The target is a core-binding (CB) domain-containing protein from Archaea.

Target sequence: MAEEERKPFVEKCEAILDEFYDYLVDEKSLSERTANSHYQVIHIFNEFLARQTDVGDYSEVTKGIANTYFKQWYRRKVWGGPNIDRISITLKKFFLFLKEKKGIHNKKVLEE

Starting nanobody sequence: EVQLVESGGGLVQAGGSLRLSCVASGITFSSSFRAWYRQPPGNERDWVATIHKSRVHTADSVKGRFTVSRDNAKNTLYLQMNSLEPEDTATYYCWDAGDLIWGQGTLVTVSS

Predicted structure:
């Protein structure tokens, strides 16, 4: 894997993740515990995107990547992490945040 | 291979202090997402605190009493525990989200 080619994407994702945490606590009034659970899931999602996909922006994430491949990878690789139901909730919250606060649109991931 | 080794656990009286260490061997990525969890006897693992880069998030139940810090030169994560109570009795685990691994844990017993 070309780790150096992915650095700009990873750094952007980390900055957005910090904004997402603040949004959850400050604007959505979630507890630190709940916000940390979402934060942890999105961090793991970002690692997955960086290492297992060619995605270079969140607008490129397909429903297959977010709902099928990520959950399959998560089940294999993440021991002791959040359950699958929480993952779906977190991804929905995150992509809504991206739309509302960052102007990053991905209707495909938000559609059920 | 990457391993996490927790140390510093032991028996301490209520009101006392203890400092836990988590030394990582091997290569970890700069994203350095690490967390402390604890598992009280007969209960599930419970989130204590997270550090990602310079951001620290701490569970409400220990906020103000527990402090997380990191020494990147020694690849070591610390948990300073003050004003300990019997309810803090647990096995404390270090988690690294970069390599998706747990340590084996260190037992903390707080007597009344």
């Amino acid at each position: 894997m070309a780790e150096e080619e992915r650095k700009p994407f990873v750094e952007k994702c980390e900055a957005i993740l910090d904004e997402f945490y603040d949004y959850l606590v400050d604007e959505k009034s979630l507890s630190e515990r709940t916000a940390n659970s979402h934060y942890q899931v999105i961090h793991i999602f970002n690692e997955f995107l960086a290492r297992q996909t060619d995605v270079g922006d969140y607008s490129e994430v397909t429903k297959g990547i977010a709902n099928t491949y990520f959950k399959q990878w998560y089940r294999r690789k993440v021991w002791g992490g959040p359950n699958i139901d929480r993952i779906s909730i977190t991804l929905k919250k995150f992509f809504l945040f991206l739309k509302e606060k960052k102007g990053i649109h991905n209707k495909k991931v938000l559609e059920e | 291979e990457v391993q996490l080794v927790e140390s510093g656990g032991g028996l301490v009286q209520a009101g006392g202090s203890l400092r836990l260490s988590c030394v990582a061997s091997g290569i970890t990525f700069s994203s350095s997402f690490r967390a402390w969890y604890r598992q009280p006897p007969g209960n599930e693992r419970d989130w204590v605190a997270t550090i990602h880069k310079s951001r620290v998030h701490t569970a409400d139940s220990v906020k103000g009493r527990f402090t997380v810090s990191r020494d990147n030169a020694k690849n070591t994560l610390y948990l300073q525990m003050n004003s300990l109570e019997p309810e803090d009795t647990a096995t404390y685990y270090c988690w690294d989200a970069g390599d998706l691994i747990w340590g084996q844990g260190t037992l903390v017993t707080v007597s009344s």

All structures and changes in binding described here are computed predictions, not measurements.

Round 1 introduces G98T in the binder's CDR3 (numbering is sequential along each chain), where Gly98 makes a backbone hydrogen bond to target Arg51. The predicted effect on binding is strongly favorable, and the variant becomes the template, the best design so far and the basis for further mutations. Thr98 hydrogen-bonds to target His43 and rests against Glu47, while binder Trp95 and Ala97 gain contact with target Gln40. A small polar side chain probably fills space that glycine leaves empty.

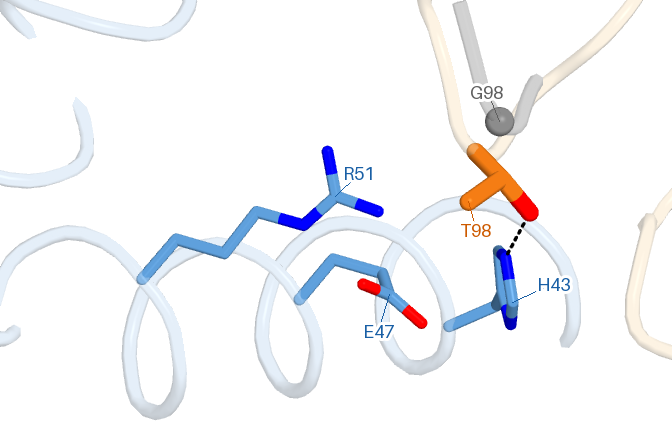
G98T beside target His43, Glu47 and Arg51, with the old residue in gray, the new in orange and the target's in blue. The close-ups each come from a single predicted structure, whose polar contacts are dashed; the text goes by what most predictions agree on, which may be fewer bonds.

Round 2 tests L100P in CDR3, where Leu100 lies against target Ile44, Trp73, Lys77 and Val78. This variant is predicted to bind far worse. No reliable bound structure emerges, but proline likely covers this largely hydrophobic patch poorly and constrains the backbone.

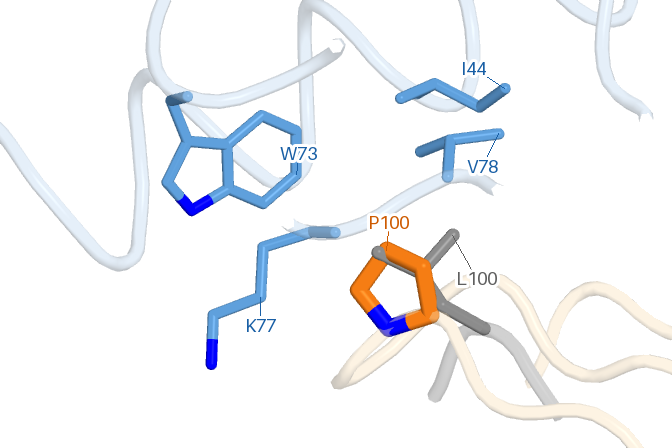
L100P with target Ile44, Trp73, Lys77 and Val78.

Round 3 combines R55E/L100F. Arg55, in CDR2, forms salt bridges with target Asp18 and Asp22, and Leu100 occupies the hydrophobic patch. The pair renders the binder less potent in the prediction. Glu55 places a negative charge near target Asp18, and Phe100 lacks the contact with target Lys77. Either could contribute, and this round does not separate them.

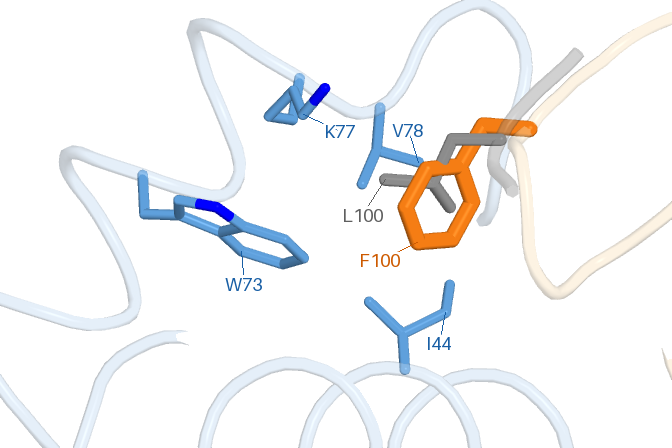
L100F with target Ile44, Trp73, Lys77 and Val78.

Round 4 makes W95L in CDR3, where Trp95 hydrogen-bonds to target Gln40 and touches Val78. The computed effect is strongly detrimental. Leu95 only grazes Gln40, and binder Leu100 loses target Trp73, suggesting that the large indole ring both fills the interface and supports nearby packing.

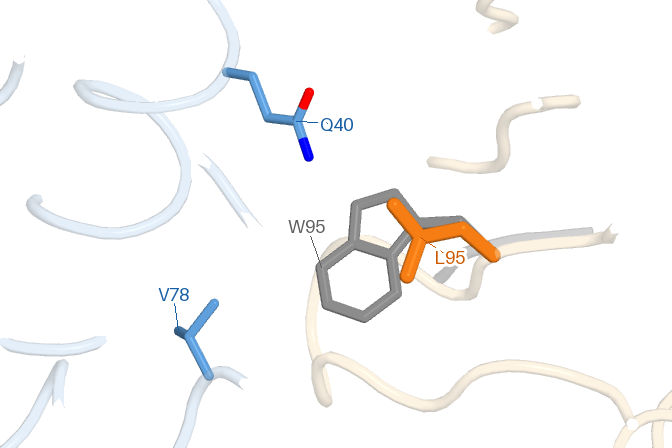
W95L with target Gln40 and Val78.

Round 5 tries R55K at the arginine that bridges target Asp18 and Asp22. The variant is expected to bind about as well as the template and is not kept. Lys55 retains the salt bridge to Asp22 and still touches Asp18, so the second bridge appears dispensable.

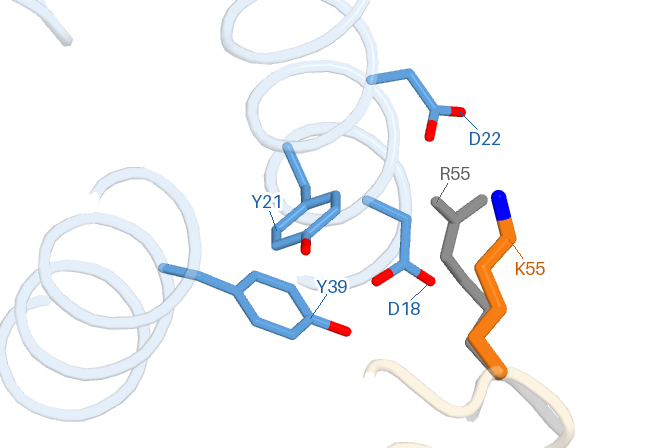
R55K with target Asp18, Tyr21, Asp22 and Tyr39.

Round 6 applies L100F alone to the leucine on the hydrophobic patch. The mutation weakens predicted binding. Phe100 keeps target Ile44, Trp73 and Val78 but loses Lys77, and binder Trp95 loses target Val78. The bulkier ring may disturb local packing, and it could account for the outcome of round 3 without R55E.

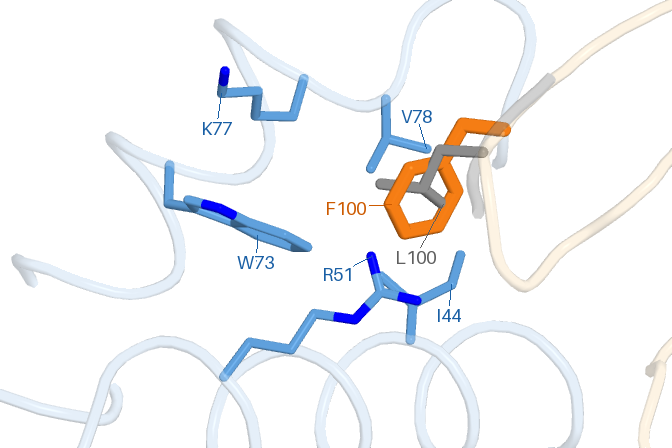
L100F with target Ile44, Arg51, Trp73, Lys77 and Val78.

Round 7 pairs R55A/D99E. Arg55 bridges the two target aspartates, and Asp99, in CDR3, forms a salt bridge with target Arg51. The modelled effect is neutral, and the template stands. Ala55 merely brushes target Tyr39, as Glu99 does Arg51. Unless the mutations offset each other, these salt bridges add little, perhaps because water competes for the charges.

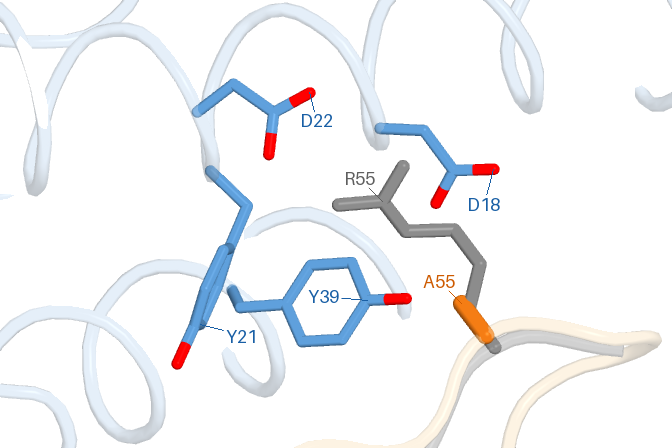
R55A with target Asp18, Tyr21, Asp22 and Tyr39.

Round 8 tests K53R in CDR2, where Lys53 forms a salt bridge with target Glu14. This variant is predicted to bind about the same and is set aside. Arg53 lies against Glu14 without the bridge, which suggests that this charge pair also matters little.

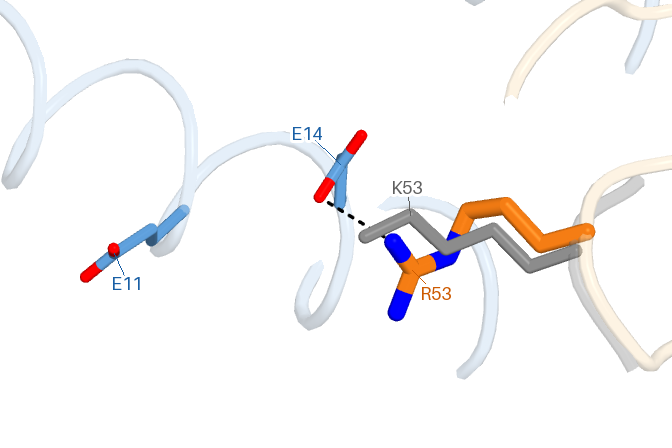
K53R with target Glu11 and Glu14.

Round 9 introduces K53G/T58Y. Lys53 pairs with target Glu14, whereas Thr58 has only marginal contact with target Glu32. Together the mutations render the binder more potent in the model, and both enter the template. Gly53 has no stable contact and Tyr58 remains peripheral, but binder Phe33 gains target Leu17, and binder Thr50 gains target Tyr39 and a hydrogen bond to Gln40. CDR2 may settle differently, although neither mutation can be credited alone.

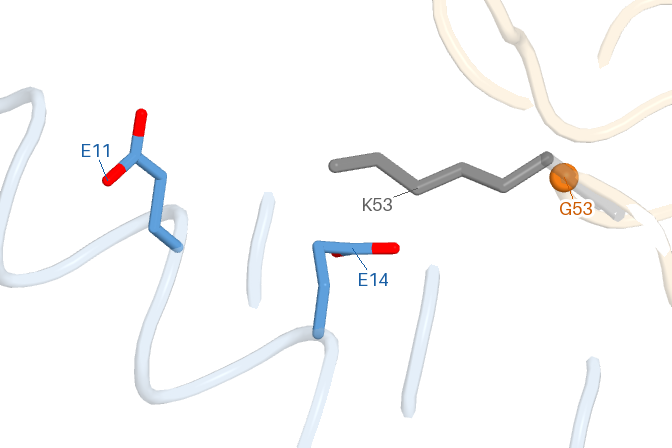
K53G with target Glu11 and Glu14.

Round 10 combines T98I/L100Y. Thr98 hydrogen-bonds to target His43 and touches Glu47, while Leu100 covers the hydrophobic patch. The predicted effect is severely detrimental, with no dependable placement of the binder. Loss of the threonine hydroxyl and added bulk at position 100 are both plausible causes.

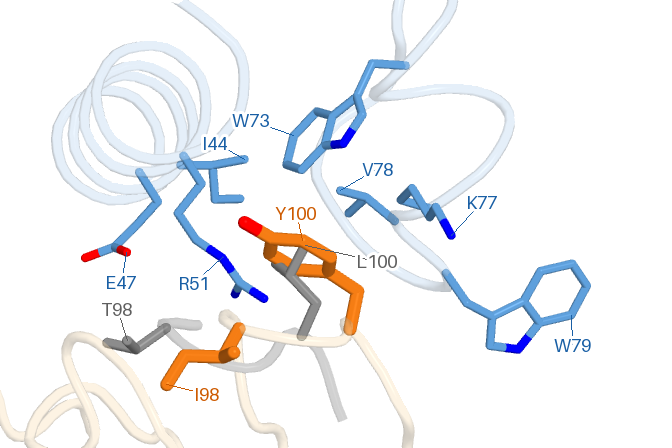
T98I/L100Y with target Ile44, Glu47, Arg51, Trp73, Lys77, Val78 and Trp79.

Round 11 makes F33L/W95R. Phe33, in CDR1, contacts target Leu17, Tyr39, Gln40 and His43, and Trp95 now lies against target Gln40 and Ile44. The variant is computed to bind much worse. Leu33 retains only His43, and Arg95 scarcely reaches Gln40. Lost aromatic packing is the likely reason, though the share of each mutation is unknown.

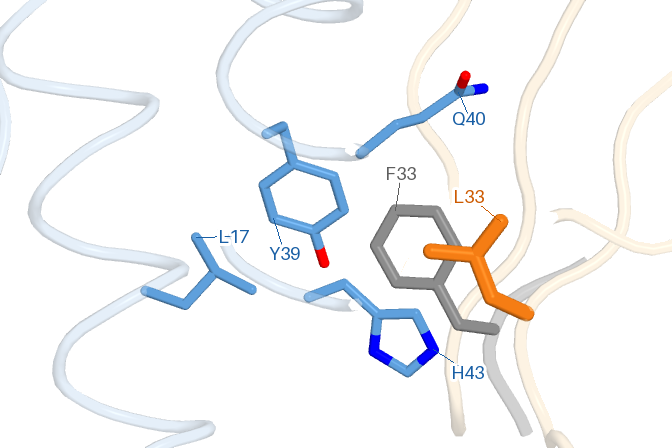
F33L with target Leu17, Tyr39, Gln40 and His43.

Round 12 tries H57M in CDR2, where His57 sits against target Tyr21 and Tyr39 and hydrogen-bonds to the former. The mutation leaves predicted potency about unchanged and is not adopted. Met57 touches both tyrosines and target Asn36, so packing may substitute for the hydrogen bond.

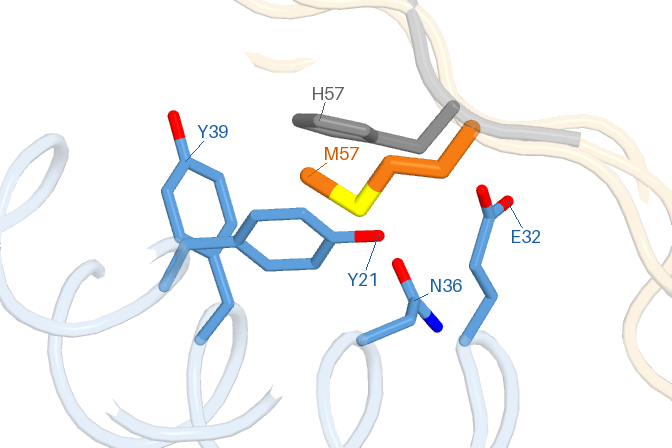
H57M with target Tyr21, Glu32, Asn36 and Tyr39.

Round 13 applies D99N to the aspartate paired with target Arg51. The expected effect on binding is neutral, and the template keeps Asp99. Asn99 makes no persistent target contact, supporting the inference from round 7 that this salt bridge contributes little.

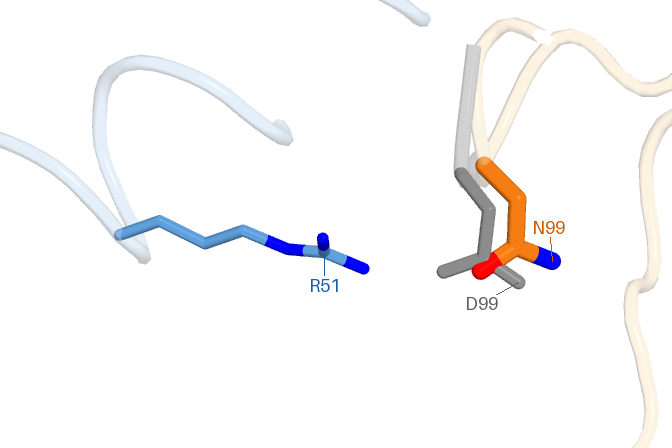
D99N with target Arg51.

Round 14 tests A97L in CDR3, where Ala97 only skims target His43 and Ile44. This variant is predicted to bind better and becomes the template. Leu97 and binder Tyr37 now pack against target Gln40, while binder Trp95 exchanges Gln40 for target Val78. The larger aliphatic side chain probably fills a gap beside Gln40.

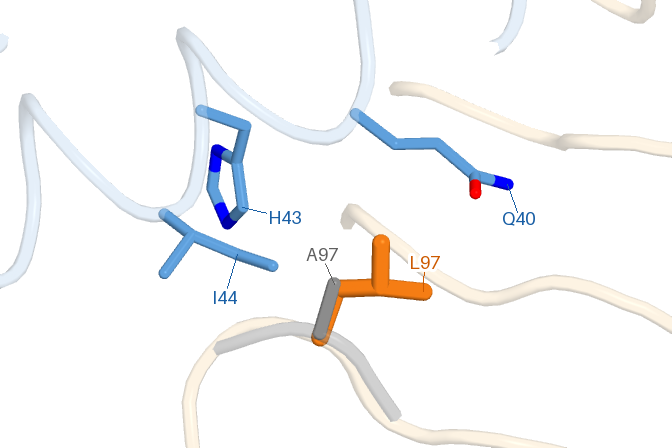
A97L with target Gln40, His43 and Ile44.

Round 15 makes W95S, with Trp95 now resting on target Ile44, Val78, Gly81 and Pro82. The mutation renders the modelled binder less potent. Ser95 holds no lasting contact, and binder Trp102 loses its hydrogen bond to the backbone of target Trp79. Serine appears too small to span the target's helix and adjoining loop.

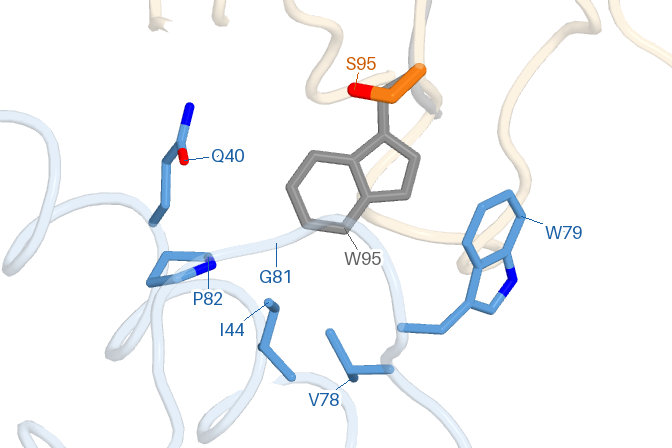
W95S with target Gln40, Ile44, Val78, Trp79, Gly81 and Pro82.

Round 16 pairs F33I/L100P. Phe33 contacts target Tyr39, Gln40 and His43, and Leu100 sits on the hydrophobic patch. The computed effect is highly unfavorable, and the bound arrangement is uncertain. L100P alone causes a large predicted loss in round 2, so the role of F33I cannot be judged.

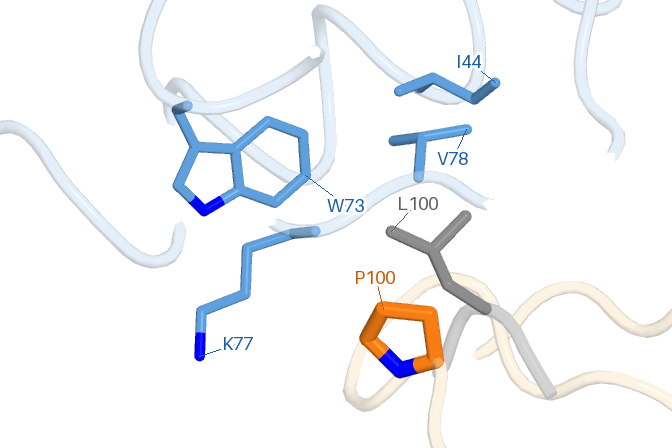
L100P with target Ile44, Trp73, Lys77 and Val78.

Round 17 introduces F33Y/L100G at the same two residues, with the same starting contacts. The variant is expected to bind far worse. There is no trustworthy structure to interpret, but glycine offers the hydrophobic patch no side chain, a likely cost whatever the added hydroxyl at position 33 does.

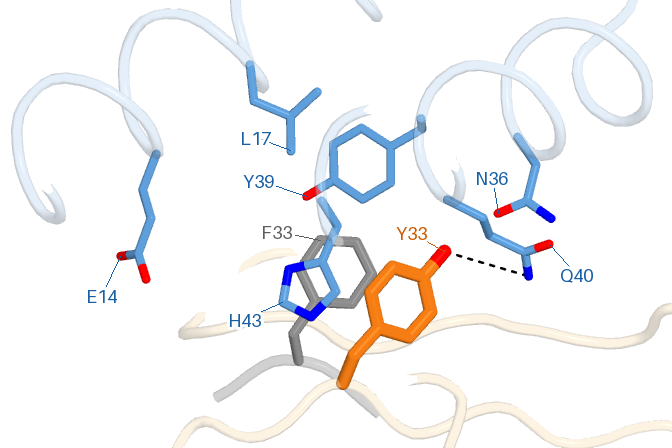
F33Y with target Glu14, Leu17, Asn36, Tyr39, Gln40 and His43.

Round 18 combines L97R/D99N. Leu97 lies against target Gln40, and Asp99 pairs with target Arg51. The mutations render the binder much less potent in the prediction, and no well-defined complex results. Because D99N alone is neutral on the previous template, L97R is the likelier cause, perhaps by forcing a long, charged side chain into a closely packed site.

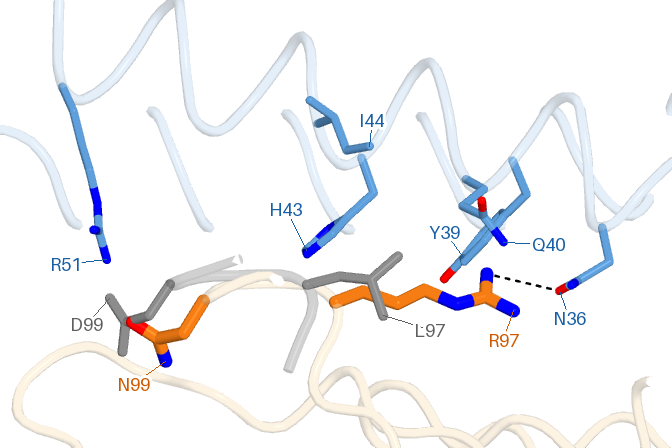
L97R/D99N with target Asn36, Tyr39, Gln40, His43, Ile44 and Arg51.

The best design is the round 14 template, K53G/T58Y/A97L/G98T. It is predicted to bind far better than the starting nanobody, and its interface is modelled with confidence.

Final sequence: EVQLVESGGGLVQAGGSLRLSCVASGITFSSSFRAWYRQPPGNERDWVATIHGSRVHYADSVKGRFTVSRDNAKNTLYLQMNSLEPEDTATYYCWDLTDLIWGQGTLVTVSS

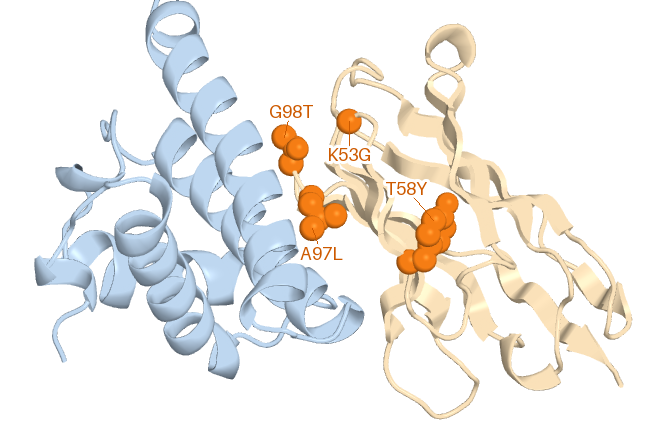
The final complex, with the target in pale blue, the binder in pale orange and side chains that differ from the start as orange spheres.

The predictions favor a binder whose CDR3 fits closely against the target's helical face from Gln40 to Arg51 and the neighboring stretch from Trp73 to Pro82. On the binder, they favor a large aromatic tryptophan at 95, leucine at 97 against target Gln40, a small hydrogen-bonding threonine at 98 for target His43, and leucine at 100 on target Ile44, Trp73, Lys77 and Val78. Binder Phe33 is reasonable to retain against target Tyr39, Gln40 and His43, although it is never mutated alone, and the evidence for binder Gly53 and Tyr58 applies only to the pair.

The salt bridges from binder positions 53, 55 and 99 appear to add little predicted affinity, and position 57 accepts methionine as well as histidine. The predictions disfavor smaller side chains at 95 and proline or phenylalanine at 100. With less certainty, because they occur only in double mutants, they also disfavor arginine at 95 or 97, isoleucine at 98, and tyrosine or glycine at 100.